Sequence changes in a nanobody against a SecDF P1 head subdomain protein

The target is a SecDF P1 head subdomain domain-containing protein from Rhodoplanes.

Target sequence: MRLVVLLAAGTSAAVAEPIWLEVSQAIYGTDQRSGQAVVNFILTTAGREVFARFTAENVGRRIDIRVDGRTMLRPVVREAVNGGVGQIPVATVDEGRVLARRLGAEGARLEVEAAE

Starting nanobody, numbered sequentially rather than by an antibody scheme: EVQLQASGGGLVQPGGSLRLSCAASGITSSILYMSWYRQAPGKQREVVATISSTGRTYYQDSVEGRFTISRDMAKNTVYLQMNSLKPEDTAVYFCNAVLFRPGFPRYWGQGTQVTVSS

Predicted complex (target, then binder):
Amino acid sequence: MRLVVLLAAGTSAAVAEPIWLEVSQAIYGTDQRSGQAVVNFILTTAGREVFARFTAENVGRRIDIRVDGRTMLRPVVREAVNGGVGQIPVATVDEGRVLARRLGAEGARLEVEAAE
Amino acid sequence: EVQLQASGGGLVQPGGSLRLSCAASGITSSILYMSWYRQAPGKQREVVATISSTGRTYYQDSVEGRFTISRDMAKNTVYLQMNSLKPEDTAVYFCNAVLFRPGFPRYWGQGTQVTVSS
Repeated sequence: MRLVVLLAAGTSAAVAEPIWLEVSQAIYGTDQRSGQAVVNFILTTAGREVFARFTAENVGRRIDIRVDGRTMLRPVVREAVNGGVGQIPVATVDEGRVLARRLGAEGARLEVEAAE
Repeated sequence: EVQLQASGGGLVQPGGSLRLSCAASGITSSILYMSWYRQAPGKQREVVATISSTGRTYYQDSVEGRFTISRDMAKNTVYLQMNSLKPEDTAVYFCNAVLFRPGFPRYWGQGTQVTVSS
């Protein structure tokens, strides 16, 4: 791999751009297995296709899941996710309610990136 | 080779308007979405607006209601209509495209300066 990046003084480094996932809806609740407060997100058809390819390309790797640029979790991808759904753990149901509203009705930006 | 050509920047007074254009060439049919980013002096580059191939849009909270991203599918061109400009919108604006291909390759245009000053 021959990426030689010469960073001169005064040049801004390019920030890696995560992949945007289009959210159809988000629903707060609890994970039935653990009792953990969570937000379940449901992607659009386009978002589902993107996430399936992204996860397929990153099986076995840790990824970064962000909302409005803030990292929410860094899971390891066990297998491609083809169903277009995902889960974000939160500390409380109230925080879940707020996050679900942000992701769904308020159009917050959901993004994924390979973590390194 | 994918190339993005951004234009439309300039100097305007607060409350004014500008329309940025980003024409894409060398692209086949696999653009996933295109975005406008901006970078103010001393700050990190930040996403301002995004439009997907299906027409869904995203806006940063600070610009929602004032900026409108749109596209012309026939010209592979994305626009950013910026209304009610404020001094804090002063930045270099960059367009960006992400392709739906293995590795999700992304391409950046050259920046265009927007300055909002009285």

All structures and outcomes here are computed predictions, with nothing measured in the lab.

1. Applied to this binder, F100E is predicted to be detrimental to binding. In CDR3, F100 lies against target E49, V50 and R53. Glutamate pairs with R53 but gives up that packing and brings its charge near E49, probably a poor trade. The starting design remains the parent sequence.

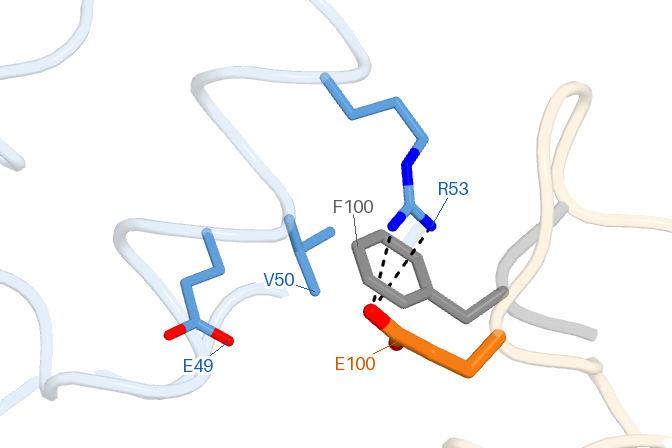
F100E with target E49, V50 and R53, showing the old side chain in gray, the new in orange and target residues in blue. These views use one predicted model apiece and draw its polar contacts as dashes; the text goes by what most predictions agree on, which may be fewer bonds.

2. The predicted consequence of L32I/Y33S/S52I/G103D is greatly weakened binding. In the parent sequence, L32 meets target V50, Y33 and S52 hydrogen-bond to target W20 and E22, and the G103 backbone bonds to target E57. The mutant cannot be placed reliably, and no single change can be blamed.

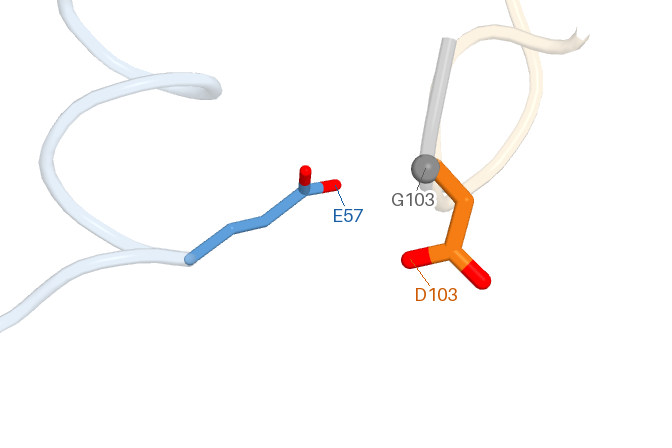
G103D laid onto the earlier design's pose, beside target E57.

3. The modelled affinity of S35T/T57Y/V98T/R101G is higher than that of the parent sequence. The binder shifts: its Y57 grazes target W20, E106 and G107, T54 bonds to target E22, and R56 reaches W20, while V47 and T50 release target R109. None of the changed residues makes a firm contact, so credit is unclear. All four are carried forward.

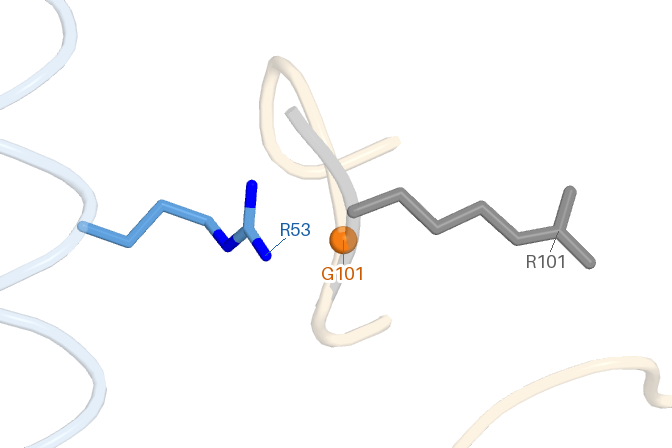
R101G beside target R53.

4. Y58F is predicted to benefit binding. This CDR2 tyrosine rests on target R109, whereas phenylalanine also covers W20 and G107. Dropping the hydroxyl may let the ring settle closer. As the pose shifts, binder Y57 gains a hydrogen bond to target E106, and binder R106 loses its salt bridge to target E17. The change is kept.

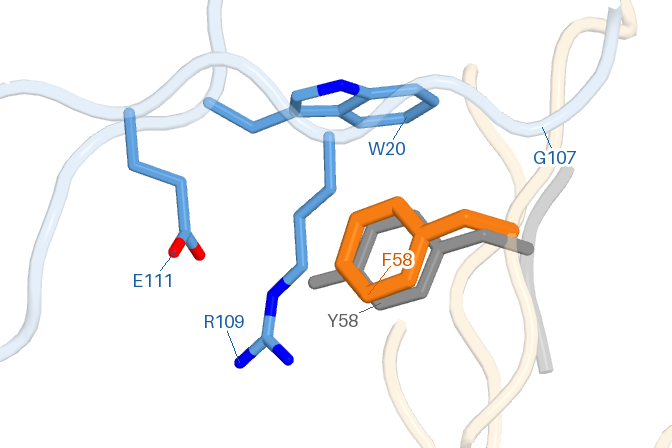
Y58F among target W20, G107, R109 and E111.

5. The expected consequence of G101E/F104I is weakened binding. In CDR3, E101 adds a backbone hydrogen bond to target R53. F104 sits among target I19, V50, R53 and F54, and isoleucine misses V50. The lost packing is a plausible cause, though this pair cannot establish it.

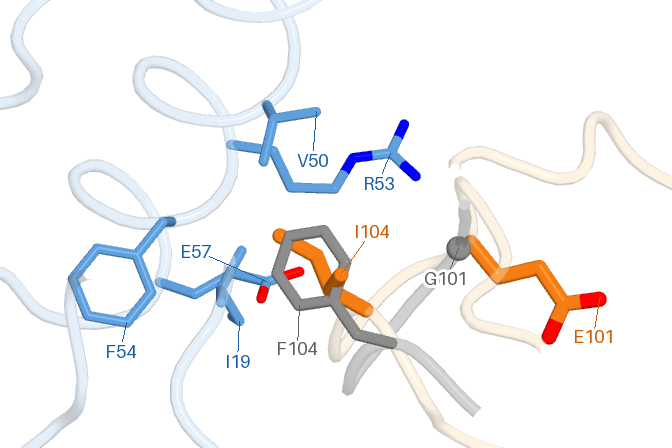
F104I and G101E with target I19, V50, R53, F54 and E57.

6. The computed affinity of Y57T/P102K is far below that of the parent sequence. Threonine loses Y57's hydrogen bond to target E106, and neighbouring F58 comes off target G107. Binder residue 102 only skims the surface either way, so suspicion falls on the CDR2 change.

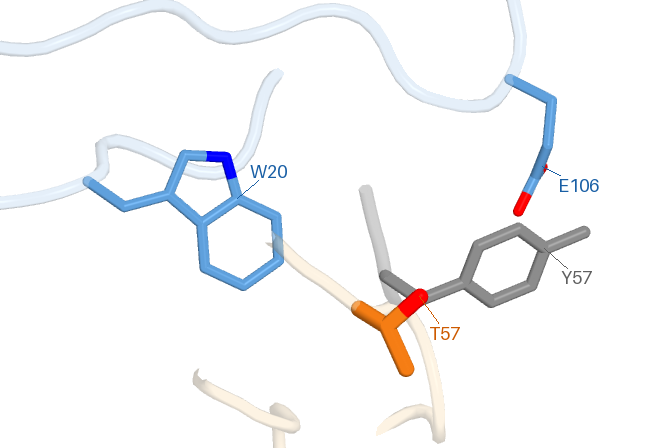
Y57T with target W20 and E106.

7. Applied together, I51L/F58I/G101N/F104D are predicted to be highly detrimental. The binder loses two well-packed rings, F58 and F104, and aspartate would face the largely hydrophobic patch around target I19 and F54. That could explain the result, but no trustworthy pose emerges.

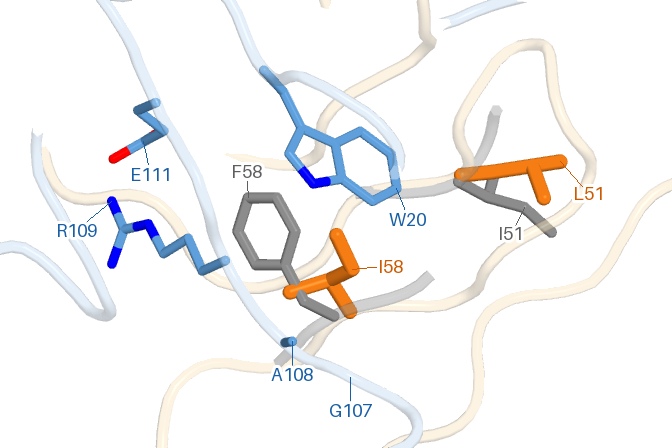
F58I and I51L laid onto the earlier design's pose, with target W20, G107, A108, R109 and E111.

8. The predicted consequence of F100Y is preserved binding. Tyrosine stays against target V50 and R53, exchanging contact with E49 for a hydrogen bond to R53. Either aromatic ring seems to serve, and the parent sequence keeps F100.

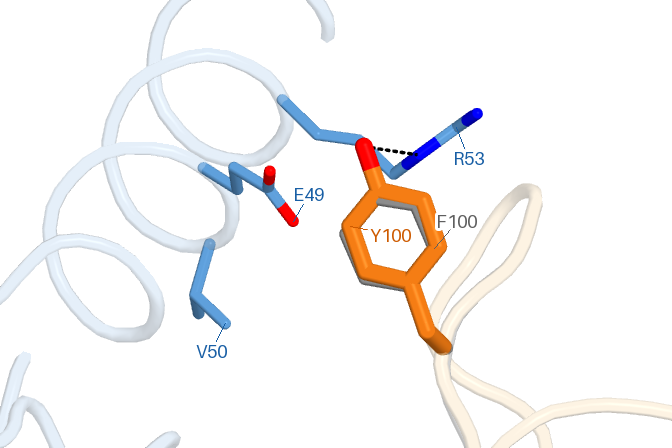
F100Y with target E49, V50 and R53.

9. The modelled affinity of G101Y/R106Y is much lower than the parent sequence's. Binder R106 lies along target E17 and bonds to the backbone of E17 and P18, a role tyrosine is unlikely to fill. Bulk at binder position 101 may also matter, but the mutant's placement is too uncertain to tell.

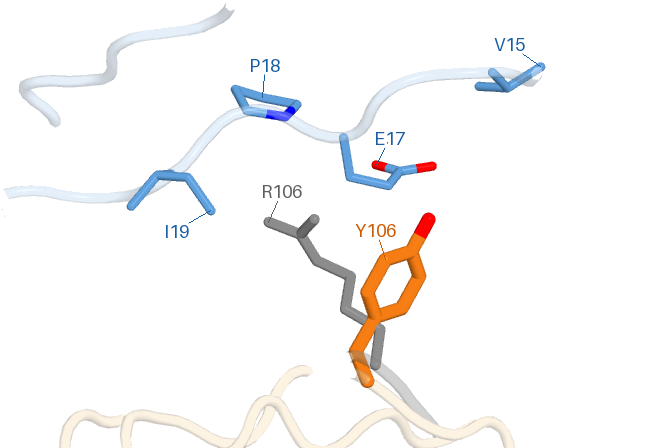
R106Y laid onto the earlier design's pose, with target V15, E17, P18 and I19.

10. T50V is predicted to harm binding. This CDR2 change swaps a hydroxyl for a methyl while keeping the branched shape. Both residues contact target W20, so the contacts do not explain the loss.

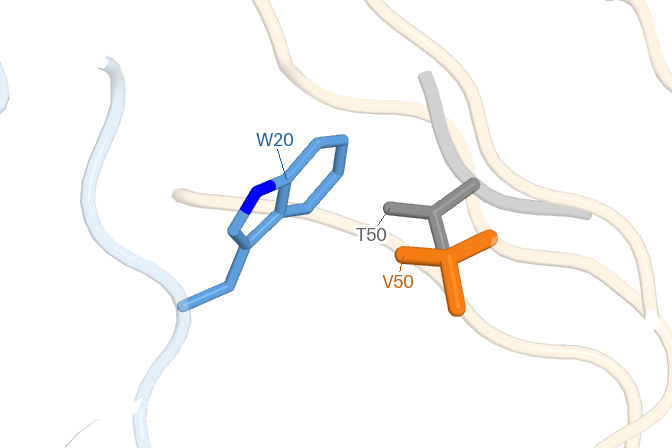
T50V beside target W20.

11. The computed consequence of F104I alone is weakened binding. Isoleucine again keeps target I19, R53 and F54 but misses V50, and binder R106 loses its bond to the target P18 backbone. The broad phenyl ring apparently fills this patch better.

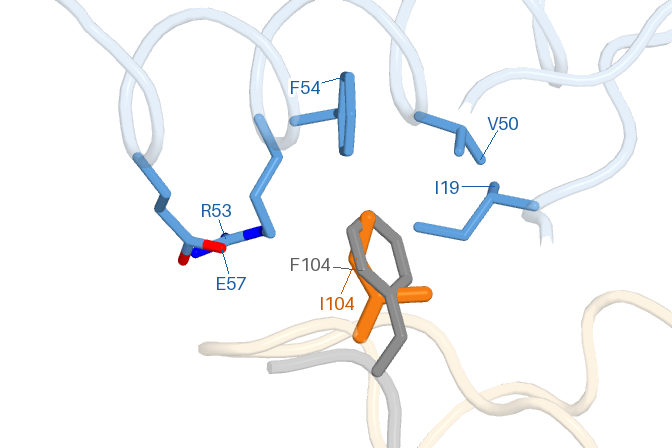
F104I with target I19, V50, R53, F54 and E57.

12. The predicted affinity of T50A exceeds that of the parent sequence. Alanine touches target W20, just as threonine and valine do. The contacts are unchanged, but a small, unbranched side chain may leave the indole more room. A50 joins the parent sequence.

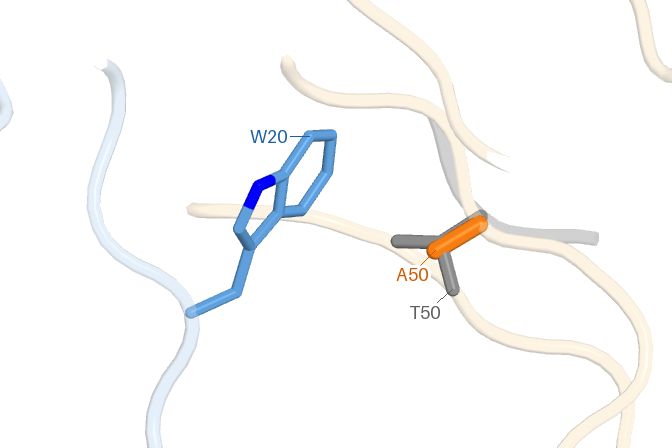
T50A beside target W20.

13. Y33F is expected to be detrimental to binding. The CDR1 ring still lies on target W20, but its hydrogen bond to the W20 backbone disappears, and binder Y37 loses contact with target E17. Unlike the hydroxyl at binder position 58, this one appears to earn its place.

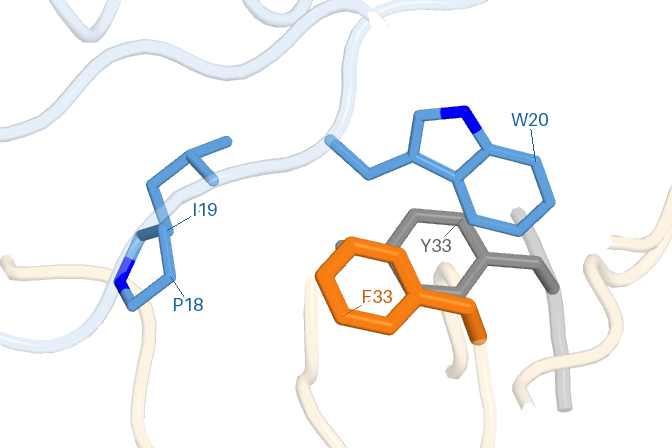
Y33F with target P18, I19 and W20.

14. The modelled consequence of Y57L is sharply weakened binding. Y57 now rests on target E106 and G107 and hydrogen-bonds to E106, whereas leucine merely brushes W20 and G107. Hydrophobic bulk seems no substitute for tyrosine's reach and polar tip.

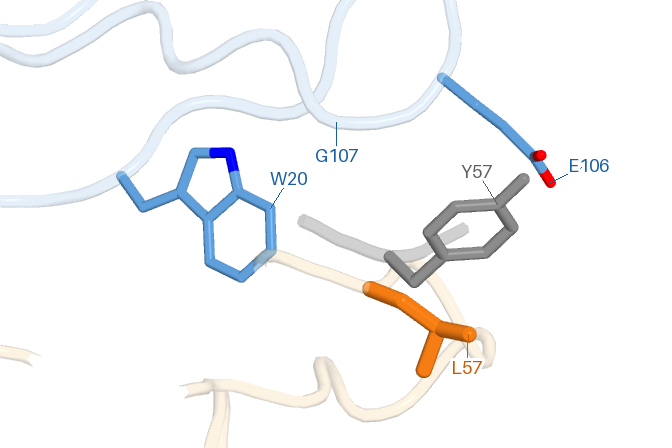
Y57L with target W20, E106 and G107.

15. The computed affinity of T28I/P102D is about the same as the parent sequence's. Binder position 28 makes no lasting contact. D102 forms a salt bridge with target R53 but also approaches target E57, so attraction and repulsion may cancel. The pair is not adopted.

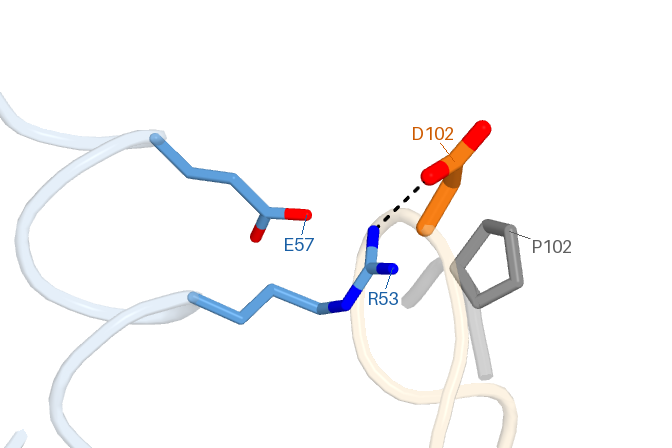
P102D with target R53 and E57.

16. Y57Q/F58Y/P102Q/F104L is predicted to be severely detrimental. It replaces the binder tyrosine that bonds to target E106, restores the less favoured Y58, and removes the ring lying on target I19 and F54. No dependable pose results, and the contributions cannot be separated.

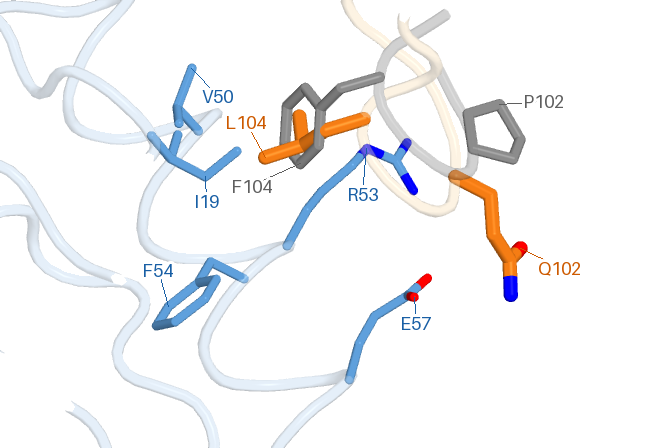
F104L and P102Q with target I19, V50, R53, F54 and E57.

17. The predicted consequence of T28I/G101R is strengthened binding. I28 has no steady contact, and R101, a return to the starting residue, only grazes target R53. Binder F100 gains a backbone hydrogen bond to R53, suggesting an indirect effect on CDR3 shape, though neither change is tested alone. Both are carried forward.

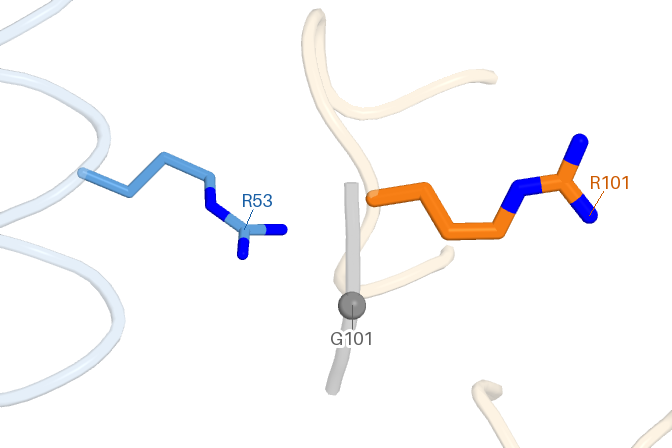
G101R beside target R53.

18. The modelled affinity of F104L is far lower than that of the parent sequence. Like isoleucine, leucine retains target I19, R53 and F54 but not V50. Binder F100 also loses its backbone bond to R53, and a new contact between binder W108 and target E17 apparently cannot compensate.

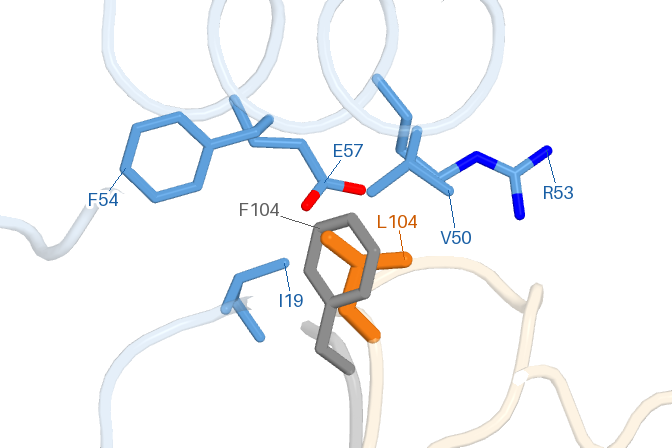
F104L with target I19, V50, R53, F54 and E57.

The best design is mutant 17, which differs from the start by T28I/S35T/T50A/T57Y/Y58F/V98T. It is predicted to bind far better than the start, with a confidently modelled interface.

Final sequence: EVQLQASGGGLVQPGGSLRLSCAASGIISSILYMTWYRQAPGKQREVVAAISSTGRYFYQDSVEGRFTISRDMAKNTVYLQMNSLKPEDTAVYFCNATLFRPGFPRYWGQGTQVTVSS

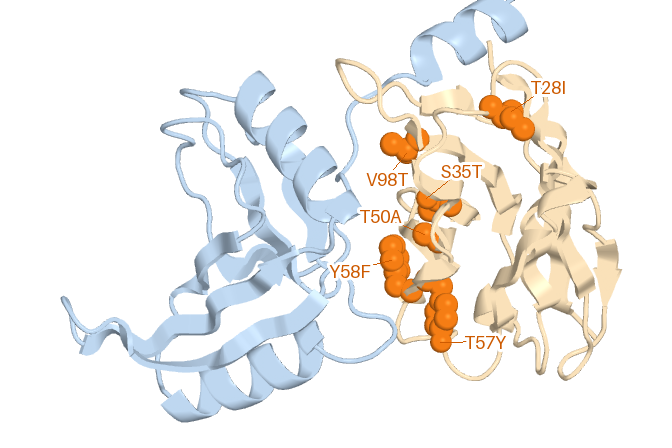
The final complex, with the target pale blue, the binder pale orange and side chains that differ from the start as orange spheres.

The predictions favour a binder that covers two patches on this target. Around target W20, they prefer tyrosine at binder position 33 to bond to the backbone, a small alanine at 50, phenylalanine at 58, and tyrosine at 57 to reach target E106. Alongside these, binder S52, T54 and R56 supply polar partners for target E22. On the helical patch around target V50, R53 and F54, they favour phenylalanine at binder position 104 and an aromatic ring at 100. The best design also keeps binder G103, whose backbone bonds to target E57, and R106, which bonds to the backbone of target E17 and P18, although neither is changed alone.

The changes to avoid, on these predictions, are branched aliphatic residues at binder positions 57 and 104, valine at 50, glutamate at 100, and removal of the Y33 hydroxyl. A new salt bridge to target R53 brings no predicted gain in either mutant that forms one, probably because target E49 and E57 flank it with negative charge.